# Design review of a minibinder against Pelagimonas MarR

## The starting design and how it sat

The target was the multiple antibiotic resistance protein MarR from Pelagimonas, and the binder was a helical miniprotein of 94 residues. All structures and binding outcomes described here came from computational prediction, and none was measured.

Target sequence: MKTSKIAQPMPLPIGSLLHHLARRIETETSEALCDINLPLREFSLLIRLSVHPGLCQRDYAEQLAVDVSTFGRMVDRLVHQGLLERRNMPVDRRSKSLRLLPAGQDRLAAGYVHVAAVEKRVLAPLPPDQQQTFRTMLGLLSPPQDG

Starting design: SESVKEILEKFKEKFEGKKKLSVESAEKFIKDFQKQVKPKTDSENIENAFNVLYAALNILKKKSEKSGDDDDINAILQIPISFKFNHIQQIIDQ

The two are predicted to dock like this:
């Protein structure tokens, strides 16, 4: 007889809940970015170029954990779209750095608008005052982000 | 005089306390923030990040035809503002 068991399921561990939520946000963000022809990894590259410019291509590839051939194709695609350009490094002309162009800034901005819309939708079940509280709690629990 | 950390906390508090920001008020807020931060940082690195924020506001201006939904505006701006704060903090820590 199961009448002595807890009628409601045991709560999931925080790690499991956060994993499921992160997967949902990532999936919905990737779908939203398709509307502006911006794969999630390319969006991430544009963010890093905006926040931490002036690094060589290898540094960006390493930060994104993307192999050299995949990274090269990403950059080629973005250069072809006019979103960024390759530049020779002042010290070593065979080394290349990446520079975000104005069209790339516009594409990144459109990406941020889409991401925010996804987050609004994901957080919608929470009352508005609790949405800001939730963001604050996540910030307090998370280590400083590499932007 | 005033540290960048103190400036960041002021603007973060001011931003989080606002409930009804129009696109115009958000633009004014970001311009005021940029003006206070600019003399304390490398302007080229910061300028790119602020240009992206302005581009996002322009998109929102085009979409805001019925009324300024300040909850939507605050939520949308929170992502790029968070990246900007972290970026400025990294520059200061060096």
């Amino acid at each position: 007889m199961k009448t002595s068991k807890i009628a409601q399921p045991m709560p999931l561990p925080i790690g499991s809940l956060l994993h499921h939520l992160a997967r949902r946000i990532e999936t919905e963000t990737s779908e939203a970015l398709c509307d502006i022809n911006l794969p999630l990894r390319e969006f991430s590259l544009l963010i890093r170029l905006s926040v931490h410019p002036g690094l060589c291509q290898r540094d960006y590839a390493e930060q994104l954990a993307v192999d050299v051939s995949t990274f090269g194709r990403m950059v080629d695609r973005l250069v072809h779209q006019g979103l960024l350009e390759r530049r020779n490094m002042p010290v070593d002309r065979r080394s290349k750095s990446l520079r975000l162009l104005p069209a790339g800034q516009d594409r990144l901005a459109a990406g941020y608008v889409h991401v925010a819309a996804v987050e609004k939708r994901v957080l919608a079940p929470l009352p508005p005052d609790q949405q800001q509280t939730f963001r604050t709690m996540l910030g307090l629990l998370s280590p400083p982000q590499d932007g | 005089s005033e540290s960048v950390k103190e400036i960041l906390e002021k603007f973060k508090e001011k931003f989080e306390g606002k409930k009804k920001l129009s696109v115009e008020s958000a633009e004014k807020f970001i311009k005021d923030f940029q003006k206070q931060v600019k003399p304390k940082t490398d302007s080229e690195n910061i300028e790119n990040a602020f240009n992206v924020l302005y581009a996002a506001l322009n998109i929102l201006k085009k979409k805001s035809e019925k009324s300024g939904d300040d909850d939507d505006i605050n939520a949308i701006l929170q992502i790029p503002i968070s990246f900007k704060f972290n970026h400025i903090q990294q520059i200061i820590d060096q």

The binder met the target through helices 3 and 4, which lay against a helical stretch running from target Gln105 to Lys120. On helix 3, Asn48 hydrogen-bonded to target Gln105, and Val52 nestled among target Gln105, Leu108, Ala109 and Tyr112. Binder Ala56 and Ile59 covered target Ala109, with Ile59 extending to Ala110 and Val113.

On helix 4, Asp72 lay against target Lys120, Ile76 against Ala116 and Gln78 against Arg135. Binder Ile79 spanned target Tyr112, Val115, Ala116 and Glu119, while binder Pro80 and Phe83 both met Tyr112.

A second patch lay around target Val51. Binder Phe83 touched this residue and target Ile47, binder His87 hydrogen-bonded to the Val51 backbone, and binder Asn45 rested on target Pro53 in the adjoining loop.

Each design below was made from the current lead, meaning the best design up to that point, and was compared with it. Every edit was in the binder.

## Along the target's helical stretch

Ile76Val, on helix 4, was predicted to be tolerated, with little change in binding. Isoleucine had rested on target Ala116, and valine, one carbon smaller, kept that contact and also touched Val113. Either branched hydrophobic side chain seemed able to cover this nonpolar surface in the starting design, which remained the current lead.

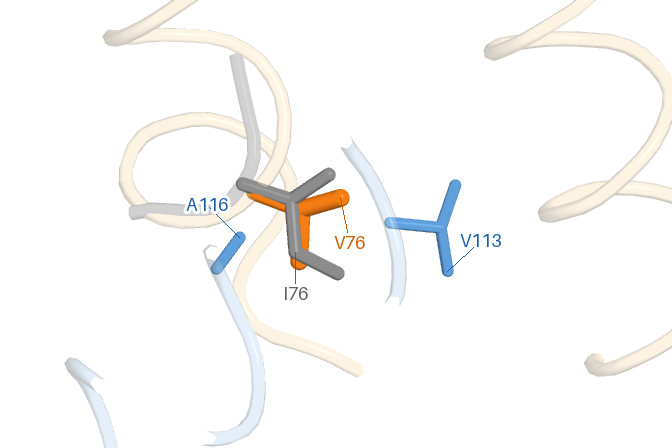
Ile76Val beside target Val113 and Ala116, with the old side chain in gray, the new one in orange and the target's residues in blue. Only one of the repeated predictions is pictured each time, with dashes for its possible hydrogen bonds; a bond that most other predictions lack is treated as absent in the text.

With Ala55Glu, on helix 3, the design was expected to be a much weaker binder. Alanine had only grazed target Gln105, Asp106 and Ala109, and the glutamate variant could not be placed on the target with confidence. A longer, acidic side chain may have been crowded here or repelled by target Asp106. The edit was dropped.

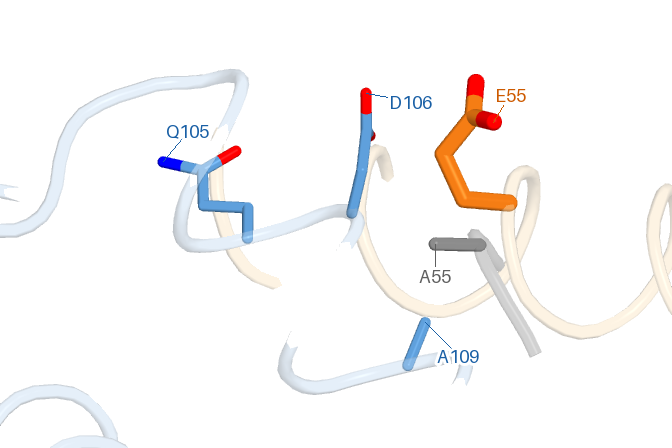
Ala55Glu with target Gln105, Asp106 and Ala109.

Asp72Val, on helix 4, left predicted binding about where it was. Aspartate had leaned on target Lys120, whereas valine found no lasting partner. Elsewhere, binder Ile76 gained target Ala117 and binder His87 formed a hydrogen bond to the Ser50 backbone, while binder Phe83 lost target Ile47. These shifts may have offset one another, and the current lead stayed as it was.

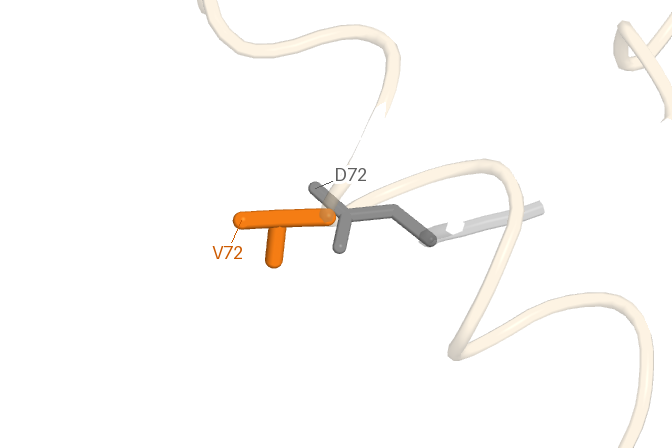
Asp72Val, with the old binder laid onto the new pose and no target residue close enough to be drawn.

## Helix 1 and the contacts of helix 4

The design carrying Glu16Lys, on helix 1, was expected to be a stronger binder. Glutamate had just brushed target Gln132, and lysine made no persistent contact with the target. Binder Phe83 also lost target Ile47, and binder His87 lost its hydrogen bond to the Val51 backbone. These contacts did not explain the gain, though the charge reversal could have acted indirectly. This design became the current lead.

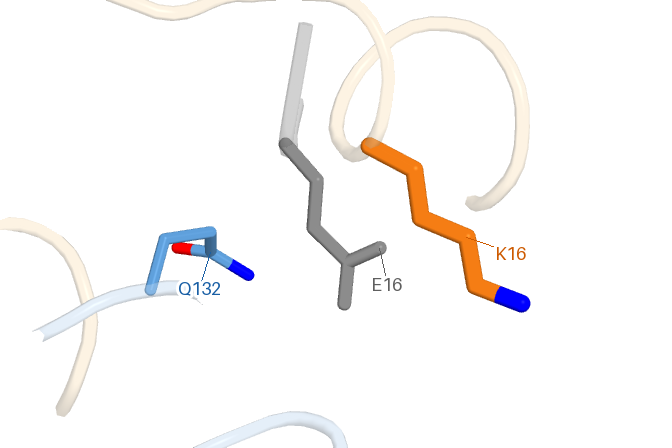
Glu16Lys with target Gln132.

His87Asn, on helix 4, was predicted to be severely damaging. In the current lead, histidine lay against target Val51 and hydrogen-bonded to the backbone of Ser50. With asparagine, no reliable binding arrangement emerged. The smaller amide may have been unable to supply both the reach and the packing of the ring in this setting, so His87 was retained.

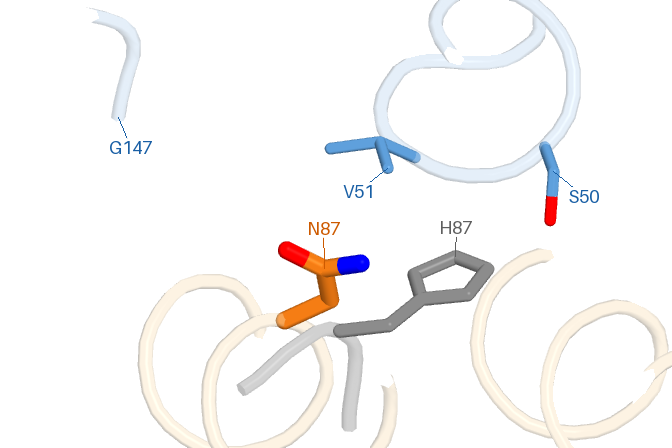
His87Asn with target Ser50, Val51 and Gly147.

Asp72Glu was predicted to be tolerated, bringing no clear gain or loss. Aspartate now formed a salt bridge with target Lys120, and glutamate, despite carrying the same charge, held no consistent contact with the target. The salt bridge appeared dispensable at this stage. The edit was not carried forward.

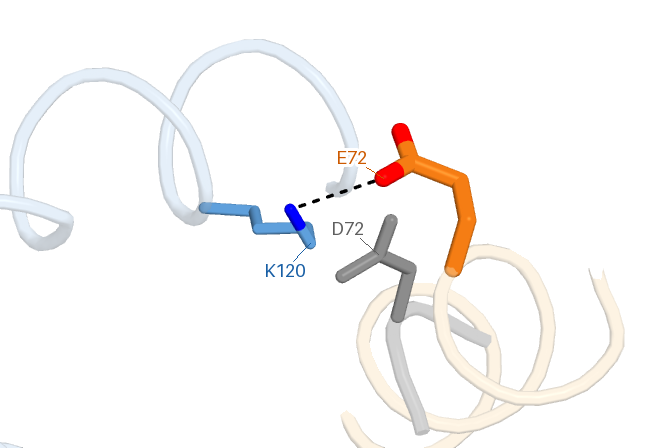
Asp72Glu with target Lys120.

Pro80Val and Phe83Met, made together on helix 4, were predicted to be highly advantageous. Proline had been in marginal contact with target Ala116, and valine lightly touched Tyr112, Val113 and Ala116. Phenylalanine had rested against target Tyr112, whereas methionine settled onto Val115 and Ala116. Binder Ile79 also gained target Lys120.

Proline lacks the backbone NH needed for helical hydrogen bonding, so replacing it may have made helix 4 more regular. Flexible methionine may also have fitted the small nonpolar side chains of the target better than a rigid ring did. Neither edit was tried alone, so the credit belonged to the pair, and both entered the current lead.

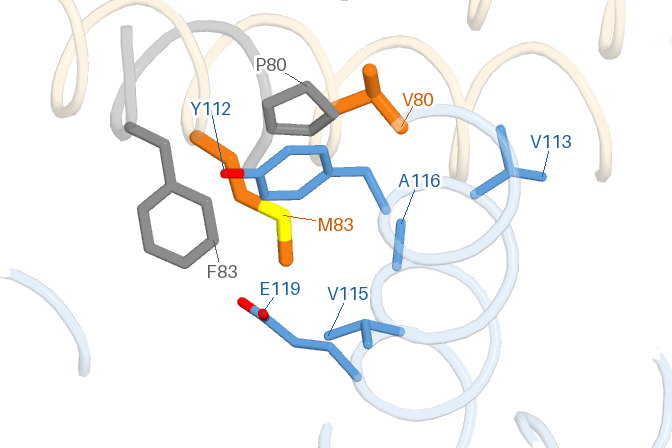
Pro80Val and Phe83Met with target Tyr112, Val113, Val115, Ala116 and Glu119.

## Helix 2 and the Tyr112 to Glu119 surface

Lys40Glu, on helix 2, gave what was expected to be a far weaker binder. Lysine had no regular contact with the target, yet the variant's position in the complex became uncertain. Direct contacts offered no explanation, although an effect on the binder's fold or overall charge was possible. Lys40 was kept.

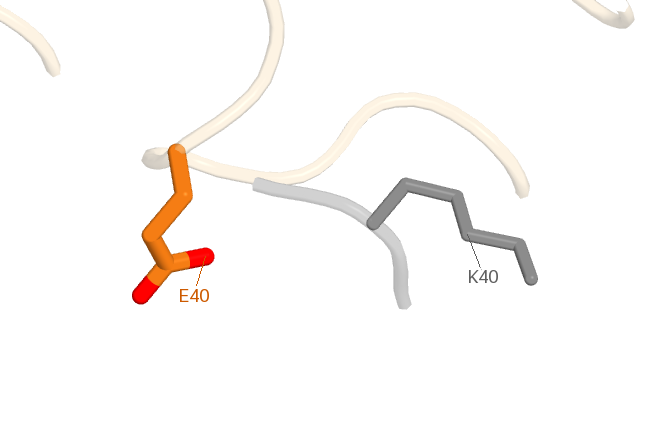
Lys40Glu, with the variant laid onto the earlier design's pose and no target residue close enough to be drawn.

The helix 4 pair Ile79Arg and Gln90Leu was predicted to be tolerated, without improving on the current lead. Isoleucine had covered target Ala116, Glu119 and Lys120. Arginine kept Ala116 and formed a salt bridge with Glu119, but it also pressed against target Arg135, bringing like charges together. Glutamine had skimmed target Val51 and Gln145, and leucine made fuller contact with Val51.

Binder Ile76 gained target Val113, while binder Met83 lost Val115. Gains and losses may have cancelled, though the separate effects of the two edits could not be told apart. Neither was adopted.

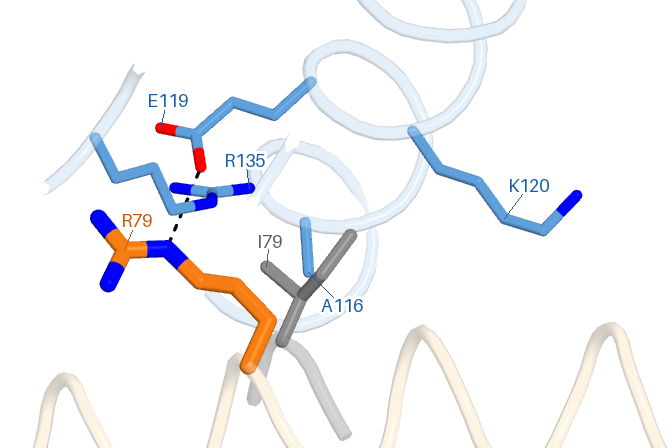
Ile79Arg with target Ala116, Glu119, Lys120 and Arg135.

Val52Ala, on helix 3, was predicted to do heavy damage. Valine had filled the space among target Gln105, Leu108, Ala109 and Tyr112, and alanine kept only a faint touch on Ala109. Binder Ala56 lost target Ala109 as well, and binder His87 lost the packing and hydrogen bond it had by then established with Tyr112. Removing two methyl groups thus seemed to loosen both contacting helices, which suggested that this site needed hydrophobic bulk. Val52 stayed.

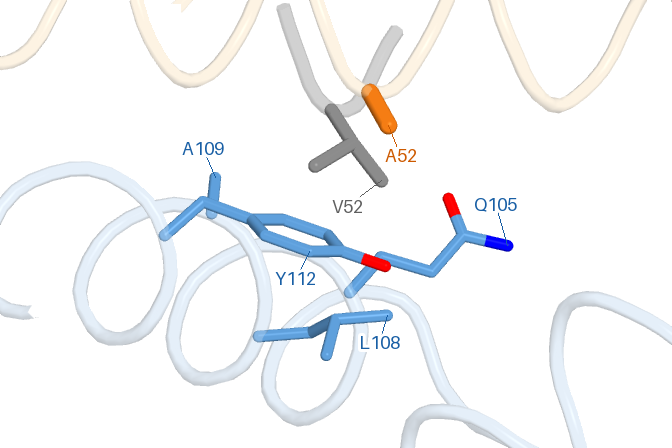
Val52Ala with target Gln105, Leu108, Ala109 and Tyr112.

## The Ser50 to Pro53 patch and the Ala116 to Lys120 edge

Ala49Asn, on helix 3, was predicted to be advantageous. Alanine had not engaged the target in any sustained way, while asparagine hydrogen-bonded to both the backbone and the side chain of target Ser50. An amide can donate and accept hydrogen bonds, and it probably gave these polar groups a partner that a methyl group could not. The design became the current lead.

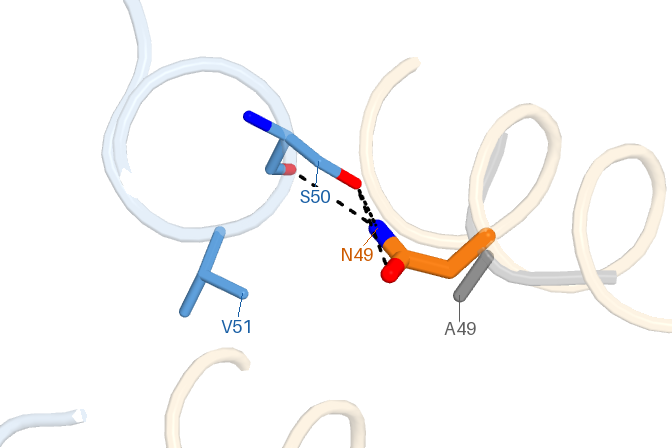
Ala49Asn with target Ser50 and Val51.

Asp72Glu, made again on this newer lead, was now expected to yield a much weaker binder. As before, the salt bridge to target Lys120 disappeared and glutamate found no replacement. This time, binder Asn49 also lost its hydrogen bond to the side chain of target Ser50, binder Ala56 lost Ala109, and binder Ile76 lost Ala116. Since the salt bridge had been given up earlier at no evident cost, the wider loosening was the likelier cause. Asp72 was retained.

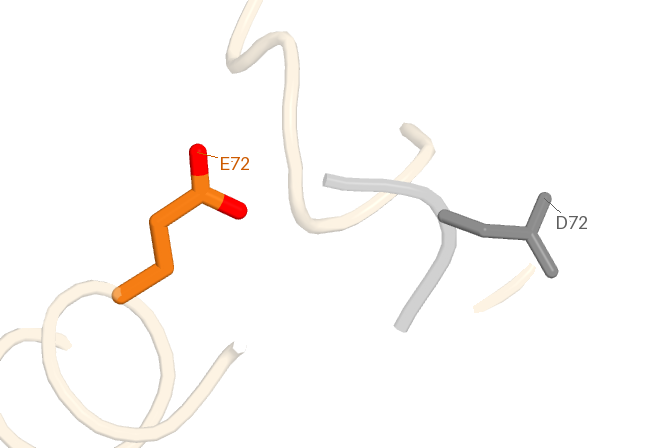
Asp72Glu, with the old binder laid onto the new pose and no target residue close enough to be drawn.

Val52Ile and His87Asn together were predicted to be tolerated, leaving binding roughly level. Isoleucine met the same target residues as valine: Gln105, Leu108, Ala109 and Tyr112. Asparagine preserved histidine's contact with target Val51 and its hydrogen bond to Tyr112, but lost the packing against that tyrosine. Binder Asn49 lost its bond to the side chain of target Ser50.

The contrast with His87Asn alone might have reflected the hydrogen bond now available at target Tyr112, compensation by Ile52, or other edits acquired in between. The current lead did not change.

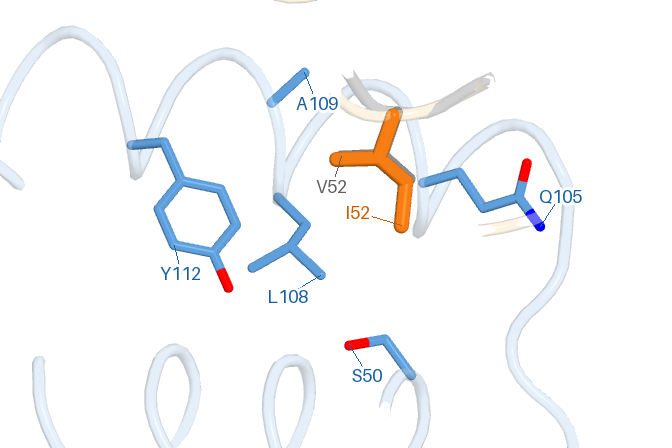
Val52Ile with target Ser50, Gln105, Leu108, Ala109 and Tyr112.

For Asn45Ala, on helix 3, the prediction was a far weaker binder. Asparagine had hydrogen-bonded to the backbone of target Val51 and rested against Pro53, and without it the complex could not be modelled convincingly. Alanine has neither the polar group nor the reach for that role, so the edit probably removed an anchor beside the target's loop. It was discarded.

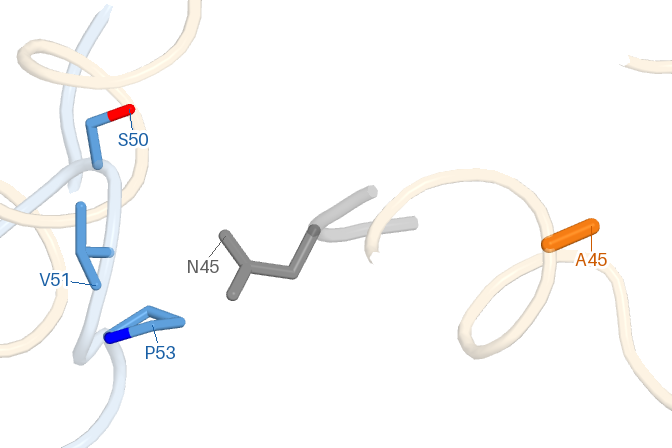
Asn45Ala, with the variant laid onto the earlier design's pose, beside target Ser50, Val51 and Pro53.

Ile76Val, repeated on the current lead, was predicted to be strongly damaging. Isoleucine now lay across target Ala116 and Ala117, and the valine variant had no dependable placement. The extra carbon may have mattered more in this interface than in the starting design, where valine had sufficed, but no reliable contacts were available to confirm that. Ile76 was kept.

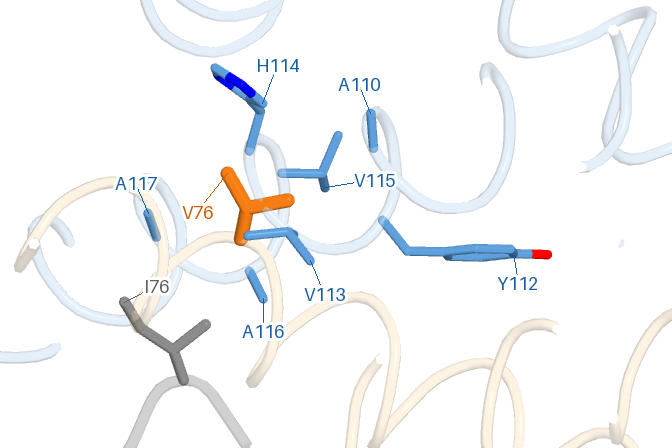
Ile76Val, with the variant laid onto the earlier design's pose, beside target Ala110, Tyr112, Val113, His114, Val115, Ala116 and Ala117.

Combining Asn45Asp with Asp72Lys produced a design expected to bind much more weakly. Its arrangement on the target was too uncertain to read contacts from. Aspartate lacks the amide NH2 that Asn45 presumably donated to the backbone of target Val51, and lysine at position 72 replaced the salt-bridge partner of target Lys120 with a like charge. Either edit or both could have been responsible, and neither was kept.

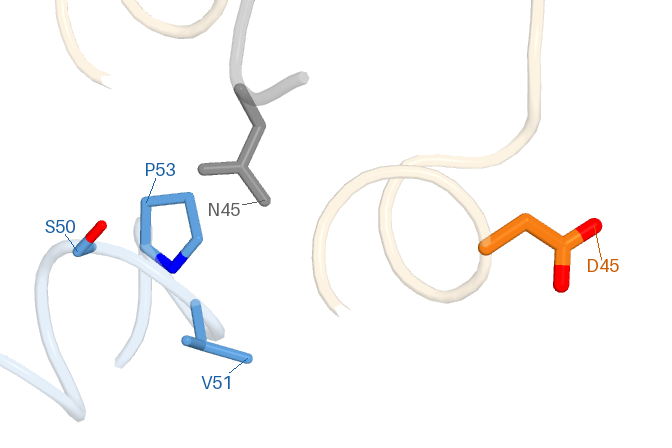
Asn45Asp, with the variant laid onto the earlier design's pose, beside target Ser50, Val51 and Pro53.

Ile79Ser, on helix 4, was expected to make a weaker binder. Isoleucine had spread over target Ala116, Glu119 and Lys120. Serine kept Ala116 and hydrogen-bonded to Glu119 but no longer reached Lys120, and binder Met83 lost target Val115. Binder Asn48 gained a hydrogen bond to target Gln105 and binder Val80 gained Tyr112, apparently without making up the difference. Given that arginine had been tolerated alongside Gln90Leu, lost size was a more plausible cause than added polarity. Ile79 stayed.

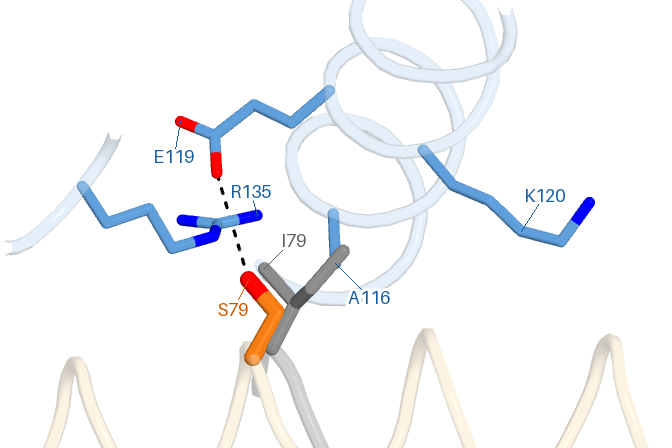
Ile79Ser with target Ala116, Glu119, Lys120 and Arg135.

## The final complex

The best design overall was the one that arose with Ala49Asn, carrying Glu16Lys, Ala49Asn, Pro80Val and Phe83Met. It was expected to be a far stronger binder than the starting design, and its interface was predicted with confidence.

Final design: SESVKEILEKFKEKFKGKKKLSVESAEKFIKDFQKQVKPKTDSENIENNFNVLYAALNILKKKSEKSGDDDDINAILQIVISMKFNHIQQIIDQ

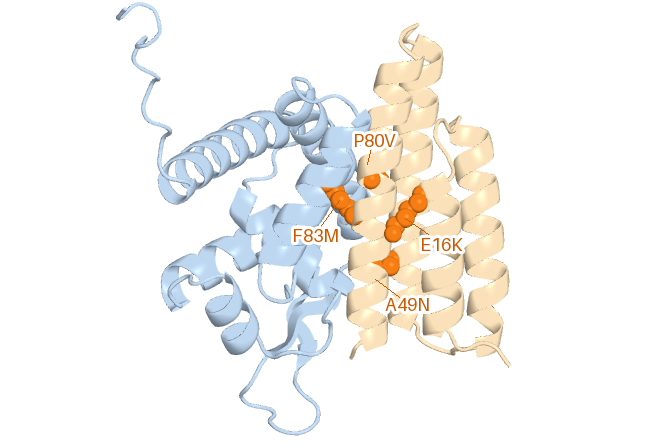
The whole final complex, with the target in pale blue, the binder in pale orange and the side chains that differ from the start as orange spheres.

## What this target wants from a binder

The predictions favored hydrophobic coverage of the target's helical stretch. Binder position 52 needed a branched side chain against target Leu108, Ala109 and Tyr112: valine served, isoleucine was tolerated alongside His87Asn, and alanine appeared too small. Over target Ala116 and its neighbors, the favored set was Ile76, a bulky residue such as isoleucine at 79, and Val80 with Met83. Binder Ala56, Ile59 and Leu60 extended the coverage over target Ala109 to Val113, but were never varied.

At the patch from target Ser50 to Pro53, the predictions favored neutral hydrogen-bonding side chains, namely Asn45 for the Val51 backbone and Asn49 for Ser50. Histidine was the safer choice at binder position 87, where it linked target Val51 and Tyr112, and aspartate was the safer choice at 72, opposite target Lys120. Lysine was preferred to glutamate at binder positions 16 and 40, for reasons the contacts did not reveal.

The edits to avoid, by these predictions, were glutamate at 55 or 40, alanine at 45 or 52, serine at 79, and Asn45Asp combined with Asp72Lys. Even conservative edits called for caution, since Ile76Val and Asp72Glu were each predicted to be tolerated in an earlier lead and severely damaging in the final one.